Designing a nanobody against MraZ

How can a nanobody grip a mostly helical surface where acidic and basic side chains lie among small polar residues and an aromatic ring? Covering such groups costs them their water, so a binder must repay them with hydrogen bonds, complementary charge or close packing. The target here is the transcriptional regulator MraZ from Myxococcia.

Target sequence: MFTGRYEHTVDSKGRVAIPSKFREVLAGSYADDRLIITSFIDPCLIAYPVSEWRSFEERIRTLPRFDPKVLQLKRVLVSGATECPIDGNGRVLIPPVLRQFAGLEREVVWAGMVDTIEIWAKSAWEKMFAEARGNVGALGAALGDLGL

Starting nanobody: EVQLVESGGGLVEAGGSLRLSCVASGLTFKYTNLAWFRQVPGQEREFVSHIWHVRDRTYYADSVKGRFTISRDNAKNAMYLQMNELKPDDTAVYYCAAKFGSFLGRRRPGAYDFWGQGTQVTVSS

In silico complex, binder last:
Amino acid sequence: MFTGRYEHTVDSKGRVAIPSKFREVLAGSYADDRLIITSFIDPCLIAYPVSEWRSFEERIRTLPRFDPKVLQLKRVLVSGATECPIDGNGRVLIPPVLRQFAGLEREVVWAGMVDTIEIWAKSAWEKMFAEARGNVGALGAALGDLGL
Amino acid sequence: EVQLVESGGGLVEAGGSLRLSCVASGLTFKYTNLAWFRQVPGQEREFVSHIWHVRDRTYYADSVKGRFTISRDNAKNAMYLQMNELKPDDTAVYYCAAKFGSFLGRRRPGAYDFWGQGTQVTVSS
């Protein structure tokens, strides 16, 4: 599983190194050198190991096919997904449209999210994280409701 | 519509063996986390075994470890539970269950999205 936060830089061509701890999980647990990268609601990118992306696609197949909310999910999340191979130097090329969506600049934060990874512009991460820390009390109550 | 159908339950003497099967429609097991749970009337569903969709890693409850083996055949869209050295305490309704996403919560019934109707296993002393 993916855990931890790591700061890296994007080069002039749009490539960024994948944290070594995440590459260990990809090689060891998933045995795959590809990521599916997409975007959704938050100003970040979501990266899936290919097998986790296939599991997510299967979940979508079980949803009501013509529900307007399911169609919107497919249009935003699925149609925007791009397969990004990891190169020999442990980097991925992030497509320009995805970099623009997430506002990726030189400095990025990679965040482990258990079975997925998020990629944030550092400034966007810091803003989001400060807000999340301010709401920790409410989070504690919500976690209790989930049985955590 | 997703359906999970268990089979292979029955009456067996203590020390005997049974093999349970679960076949799915509307769901591809290859990309799905799969589990067996069991339930005695009046009790909560109890975790038995889990197989993770990534590289078929398997996990077992301590009470069945070494006696039970979970497996899957993606070509047949089927999951199996080989139960050896059965004990009267193994008597229960056995449920096939499936979930998507993280292997976290694999021991919690509430984390599973789909369930079969169950198959009865009875172990006589």

Every structure and binding outcome below is computed by modelling, not measured. Numbering runs sequentially along each chain, without an antibody scheme. Residues belong to the binder unless marked as the target's.

1. Arg55 in CDR2 packs against target Ala31. True or false: the R55L mutant binds less tightly than the starting design. Prediction: true, it binds less tightly. The model cannot place it reliably. Leucine ought to suit an alanine neighbor, so the old contact does not explain the loss.

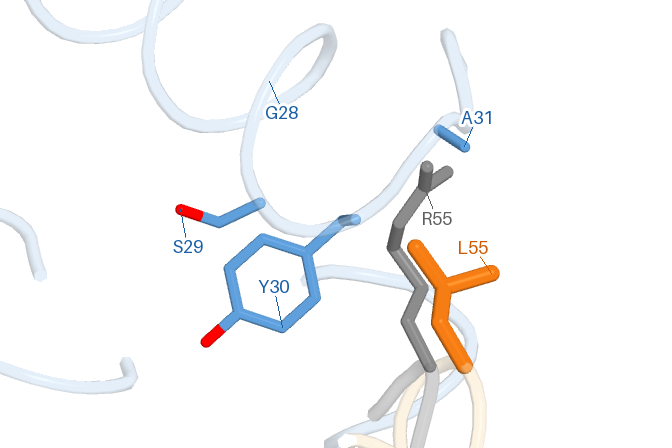
R55L beside target Gly28, Ser29, Tyr30 and Ala31, with the old side chain gray, the new one orange and target residues blue. Here and below, any dashes link polar atoms that lie close in one sampled model; some don't hold up in repeat predictions, and the text doesn't count them.

2. Thr32 in CDR1 grazes target Glu58. Would T32I make the binder better? Prediction: probably not; it looks unchanged. Ile32 makes no lasting contact, though Tyr31 now packs against target Glu58. The threonine hydroxyl seems dispensable, but the replacement is not kept.

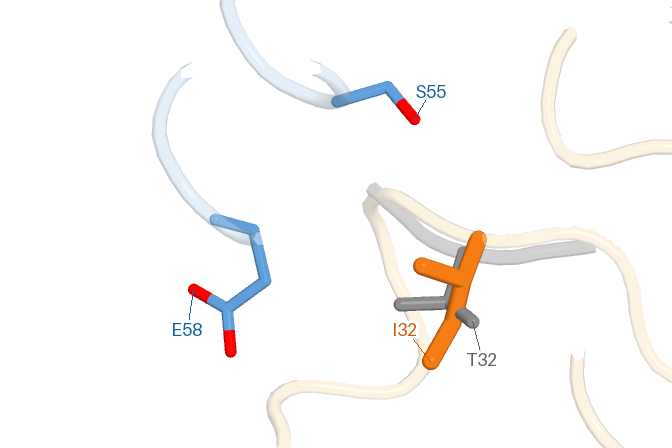
T32I with target Ser55 and Glu58.

3. Tyr31 in CDR1 lies against target Arg54, and its backbone hydrogen-bonds to target Ser55. Is Y31R an improvement on the best design so far? Prediction: no, a large step backward. No dependable pose emerges. An aromatic ring can rest against arginine, whereas a second positive charge may repel it.

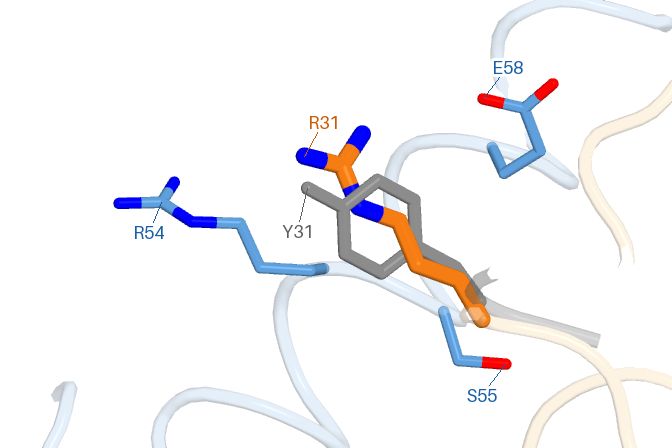
Y31R with target Arg54, Ser55 and Glu58.

4. In CDR1, Gly26 skims target Glu58 and Thr62, while Phe29 has no regular partner on the target. True or false: the G26R, F29L mutant binds less tightly than the best design so far. Prediction: false; it binds more tightly, and both replacements are kept. Arg26 only brushes target Thr62, and Leu29 makes no stable contact. Tyr31 gains packing on target Glu58, but it did so in mutant 2 without benefit. The contacts leave the gain unexplained, and neither replacement can be credited alone.

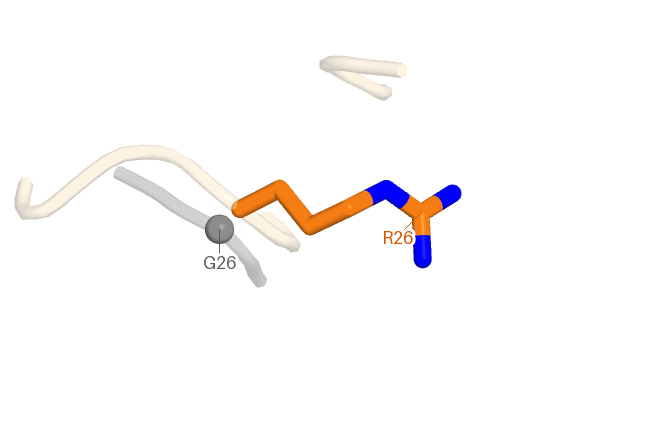
G26R, with no target residue near enough to be drawn.

5. Arg55 still rests on target Ala31. Would R55L make this updated binder better? Prediction: probably not; it looks far worse. Again the binding mode is uncertain, so the CDR1 changes have not made leucine acceptable here.

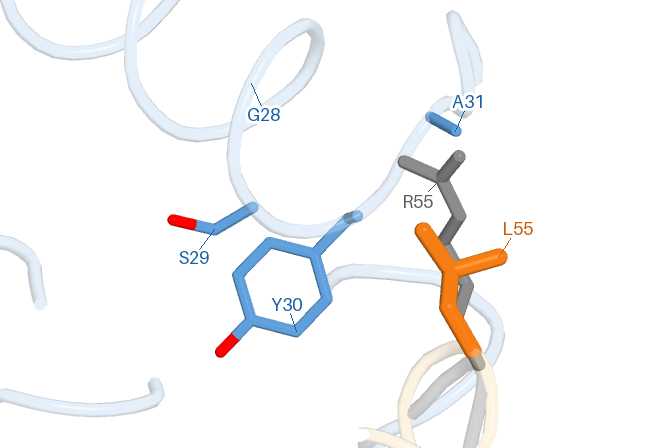
R55L with target Gly28, Ser29, Tyr30 and Ala31.

6. R55F offers target Ala31 an aromatic ring in place of Arg55. Is this an improvement on the best design so far? Prediction: no, a large setback. The model finds no convincing arrangement. With the rest of CDR2 as it stands, greater hydrophobicity here does not seem to be enough.

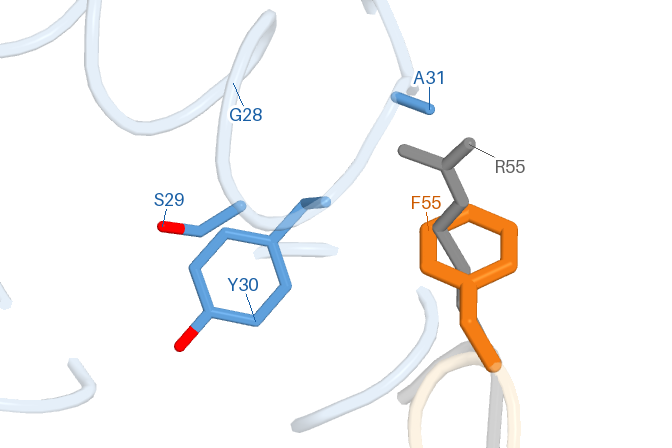
R55F with target Gly28, Ser29, Tyr30 and Ala31.

7. Tyr31 packs on target Arg54 and Glu58, with its backbone bonded to target Ser55, and Val54 in CDR2 meets target Tyr30. True or false: the Y31D, V54W mutant binds less tightly than the best design so far. Prediction: true, much less tightly. Its placement is unreliable. Losing one ring may cost packing while adding another causes crowding, but this pair cannot separate the effects.

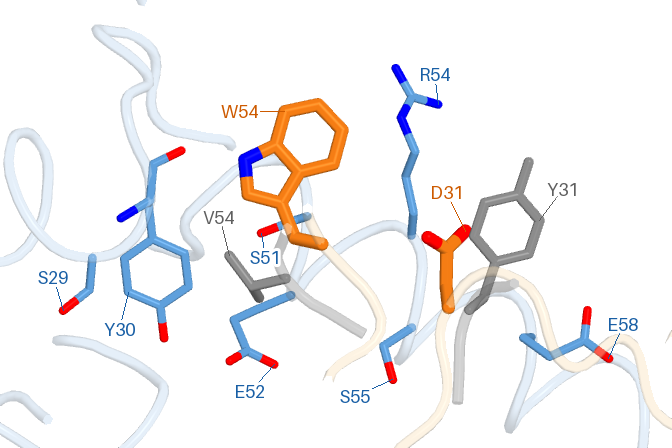
Y31D and V54W laid onto the earlier design's pose, with target Tyr30, Arg54, Ser55 and Glu58 among the residues drawn.

8. Y31D alone removes the ring lying against target Arg54 and Glu58. Would it make the binder better? Prediction: probably not; it looks worse. No clear pose results. Since both charges fare poorly here, the ring's broad surface probably matters. The drop is smaller than in mutant 7, suggesting that V54W added harm there.

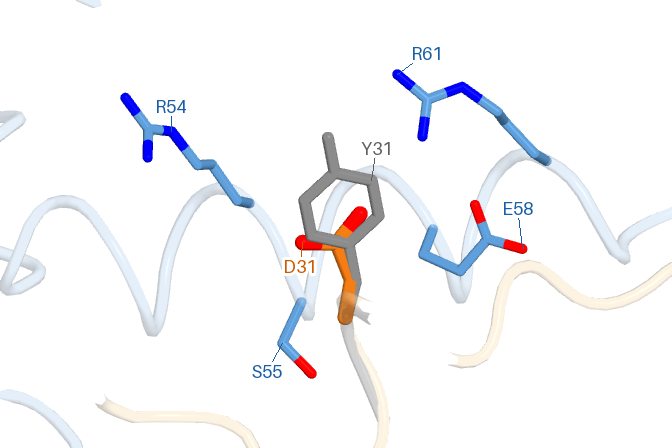
Y31D with target Arg54, Ser55, Glu58 and Arg61.

9. Ser102 in CDR3 hydrogen-bonds through its backbone to target Asp115. Does S102K improve on the best design so far? Prediction: no, it falls far behind. The complex is poorly defined. Despite the acidic neighbor, a long lysine may not fit where the backbone approaches so closely.

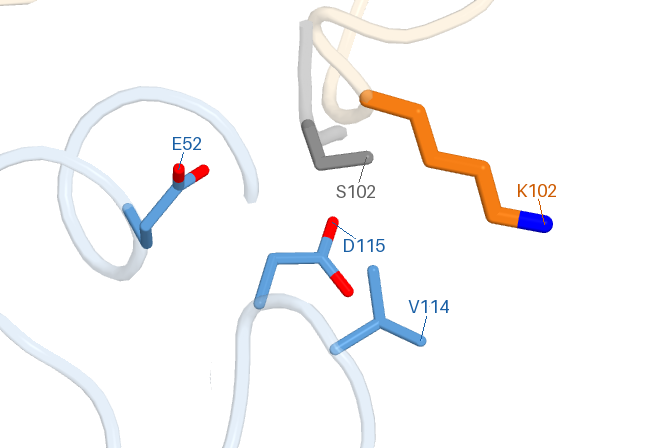
S102K with target Glu52, Val114 and Asp115.

10. His53 in CDR2 packs on target Ser51 and Ser55 and hydrogen-bonds to the former's backbone. Phe100 in CDR3 lies across target Glu58 and Arg59. True or false: the H53K, F100W mutant binds less tightly than the best design so far. Prediction: true, and by a wide margin. It has no trustworthy pose. Either the flexible lysine or the larger tryptophan could spoil a close fit against the helix.

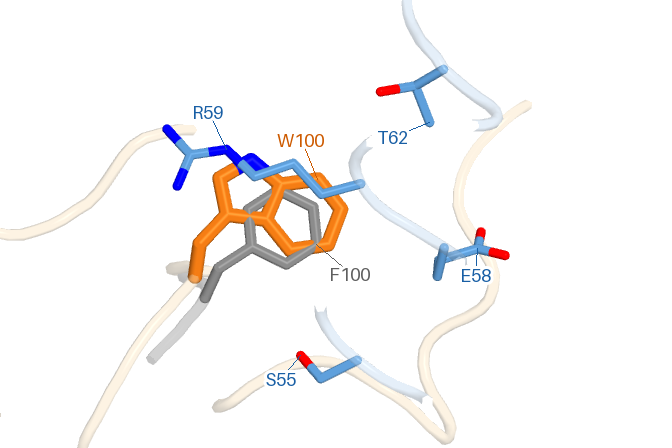
F100W with target Ser55, Glu58, Arg59 and Thr62.

11. Arg55 touches target Ala31, and the Ser102 backbone bonds to target Asp115. Would R55E with S102D make the binder better? Prediction: probably not; it looks much worse. The model cannot settle on a placement. Asp102 might be repelled by target Glu52 and Asp115, although the charge reversal at 55 could also be responsible.

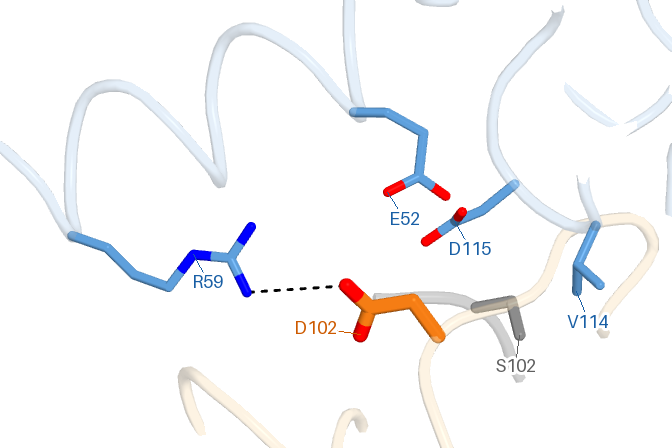
S102D with target Glu52, Arg59, Val114 and Asp115.

12. Trp52 in CDR2 lightly touches target Tyr30 and Glu52, while Arg55 packs on target Ala31. Is the W52S, R55L mutant an improvement on the best design so far? Prediction: yes, an improvement, and both replacements are kept. Ser52 has no lasting contact, and Leu55 packs on target Ala31. In CDR3, Ser102 gains a hydrogen bond to target Glu52, and Phe103 meets target Ser29 and Tyr30. Because R55L alone lost ground in mutant 5, W52S makes the difference, perhaps by giving the loops room to settle. Whether it needs Leu55 is untested.

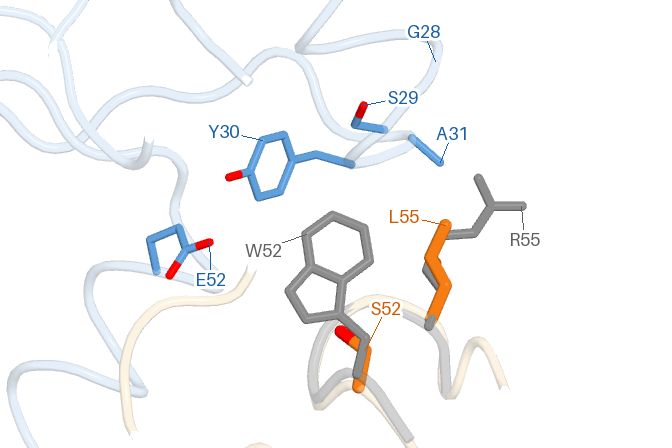
W52S and R55L with target Gly28, Ser29, Tyr30, Ala31 and Glu52.

13. Leu27 in CDR1 packs against target Glu58. True or false: the L27H mutant binds less tightly than the best design so far. Prediction: true, far less tightly. Its position on the target is doubtful. Leucine probably covers the glutamate's nonpolar stem better than a polar ring can.

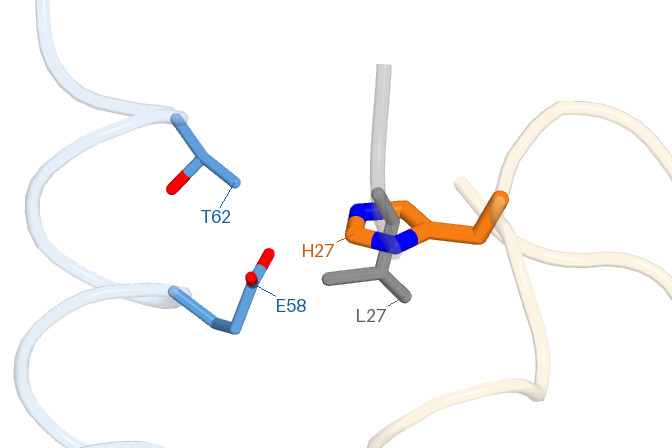
L27H with target Glu58 and Thr62.

14. Phe103 in CDR3 packs on target Met1, Ser29 and Tyr30. Would F103A make the binder better? Prediction: probably, yes, and it is carried forward. Ala103 makes no persistent contact. However, His53 now packs on target Glu52, Ser102 packs on target Asp115, and the Gly101 backbone hydrogen-bonds to target Ser55. Hydrogen bonds from His53 to target Ser51 and from Ser102 to target Glu52 are lost. The ring may have kept CDR3 from seating well, so a side chain that touches the target is not necessarily helping.

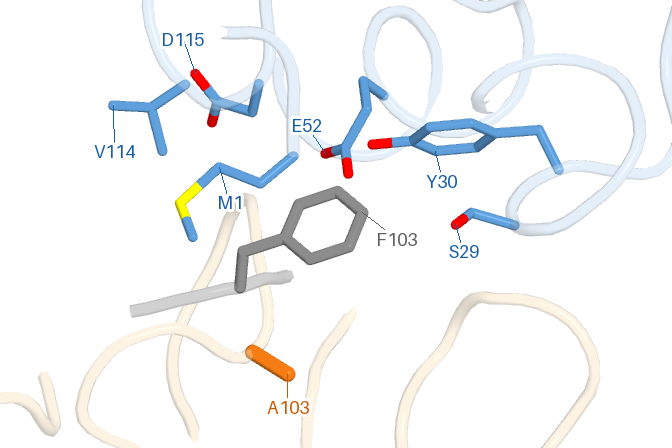
F103A with target Met1, Ser29, Tyr30, Glu52, Val114 and Asp115.

15. Val54 rests against target Tyr30, and Ser102 against target Asp115. Does the V54G, S102A mutant improve on the best design so far? Prediction: no, it is a large step backward. No reliable complex is found. Glycine removes packing and may loosen CDR2, while alanine removes a hydroxyl near acidic groups; either could matter.

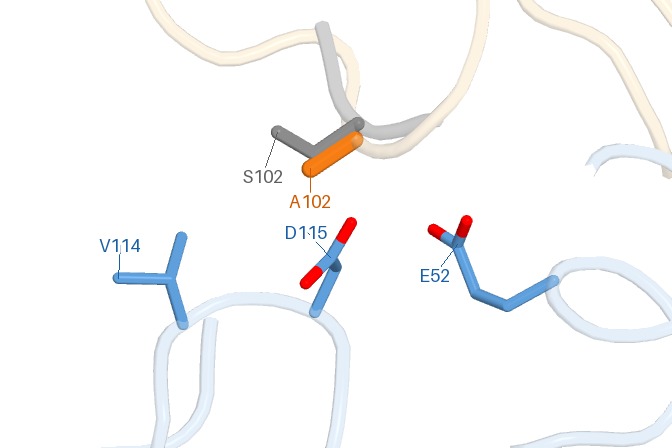
S102A with target Glu52, Val114 and Asp115.

16. Arg26 brushes target Thr62. Arg57 in CDR2 hydrogen-bonds to the backbone of target Gly28 and Ser29 and packs on the latter. True or false: the R26N, R57H mutant binds less tightly than the best design so far. Prediction: true, much less tightly. Asn26 still brushes target Thr62, but His57 merely grazes target Ser29, without the hydrogen bonds. Histidine's shorter reach is a plausible cause, though R26N may contribute.

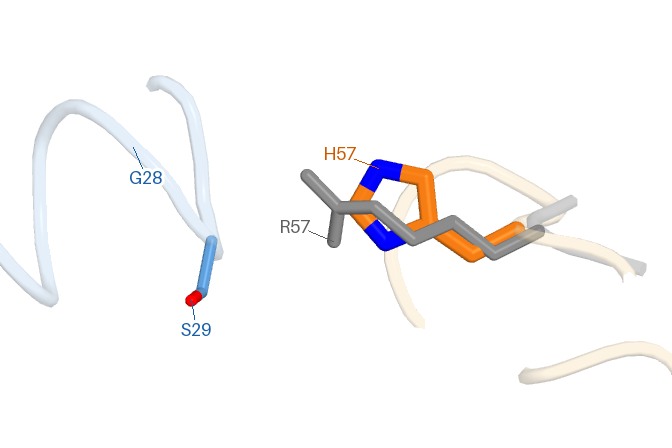
R57H with target Gly28 and Ser29.

17. Thr28 in CDR1 hydrogen-bonds to target Glu58 through both backbone and side chain, while Thr32 only skims that residue. Would T28I with T32M make the binder better? Prediction: probably not; it looks far worse. The pose becomes uncertain. Isoleucine lacks the bonding hydroxyl and methionine may crowd the loop, but their effects are not separated.

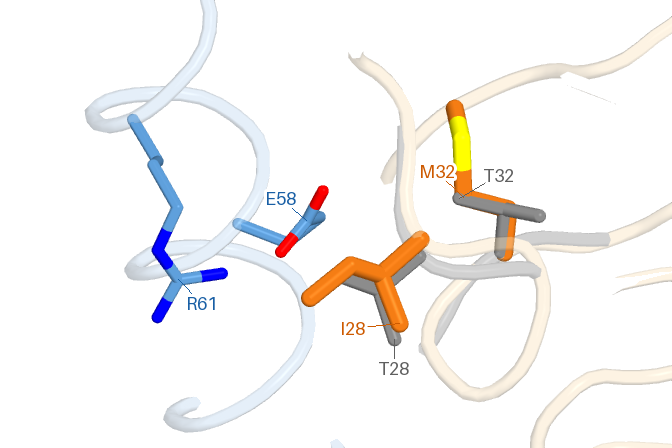
T28I and T32M laid onto the earlier design's pose, with target Glu58 and Arg61.

18. Thr32 lies in light contact with target Glu58. Is T32V an improvement on the best design so far? Prediction: yes, an improvement, and it is kept. Val32 just touches target Ser55 and Glu58, which explains little. Valine keeps threonine's shape while swapping hydroxyl for methyl, and may fit more snugly than the larger isoleucine, which brought no gain in the starting design.

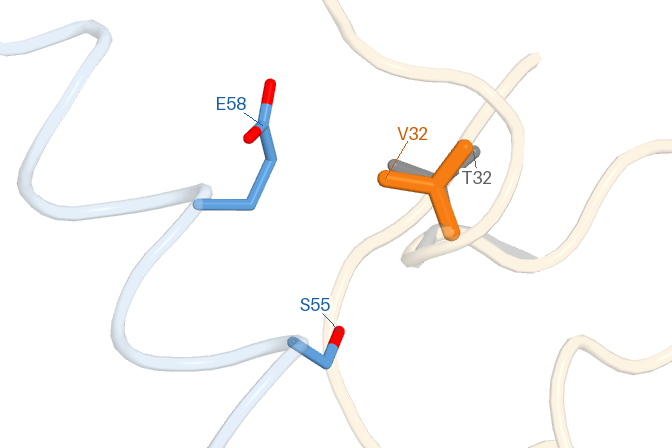
T32V with target Ser55 and Glu58.

The best design overall is mutant 18, carrying G26R, F29L, T32V, W52S, R55L and F103A. It is predicted to bind far better than the start, with moderate confidence in the modelled interface.

Final nanobody: EVQLVESGGGLVEAGGSLRLSCVASRLTLKYVNLAWFRQVPGQEREFVSHISHVLDRTYYADSVKGRFTISRDNAKNAMYLQMNELKPDDTAVYYCAAKFGSALGRRRPGAYDFWGQGTQVTVSS

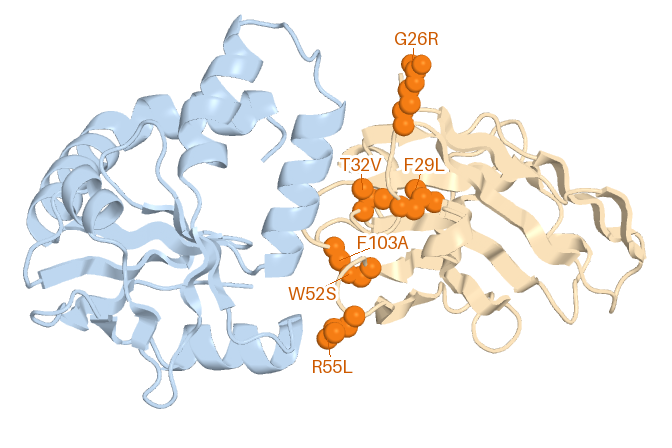
The whole final complex, with the target pale blue, the binder pale orange and side chains that differ from the start as orange spheres.

What does this target want? Along its helix from Ser51 to Thr62, the predictions favor an aromatic ring at binder position 31 against target Arg54 and Glu58, a nonpolar leucine at 27, and a hydroxyl at 28 bonding to target Glu58 and Arg61. His53 and Phe100 add rings against this helix. The Gly101 backbone bonds to target Ser55, Asp113 forms a salt bridge with target Arg59, and framework Val2 covers target Thr62.

Beside the helix, the favored design sets Val54 on target Tyr30, Leu55 on target Ala31, and a long hydrogen-bond donor, Arg57, at the backbone of target Gly28 and Ser29. A small serine at 102 fits by target Glu52 and Asp115. Support for positions 28, 53, 54, 57 and 100 rests on contacts and paired replacements, so it is less direct.

The predictions also favor small side chains at 52 and 103, valine at 32, and Arg26 together with Leu29. They argue against charge at 31, histidine at 27, lysine at 102, and replacing Arg55 while Trp52 remains.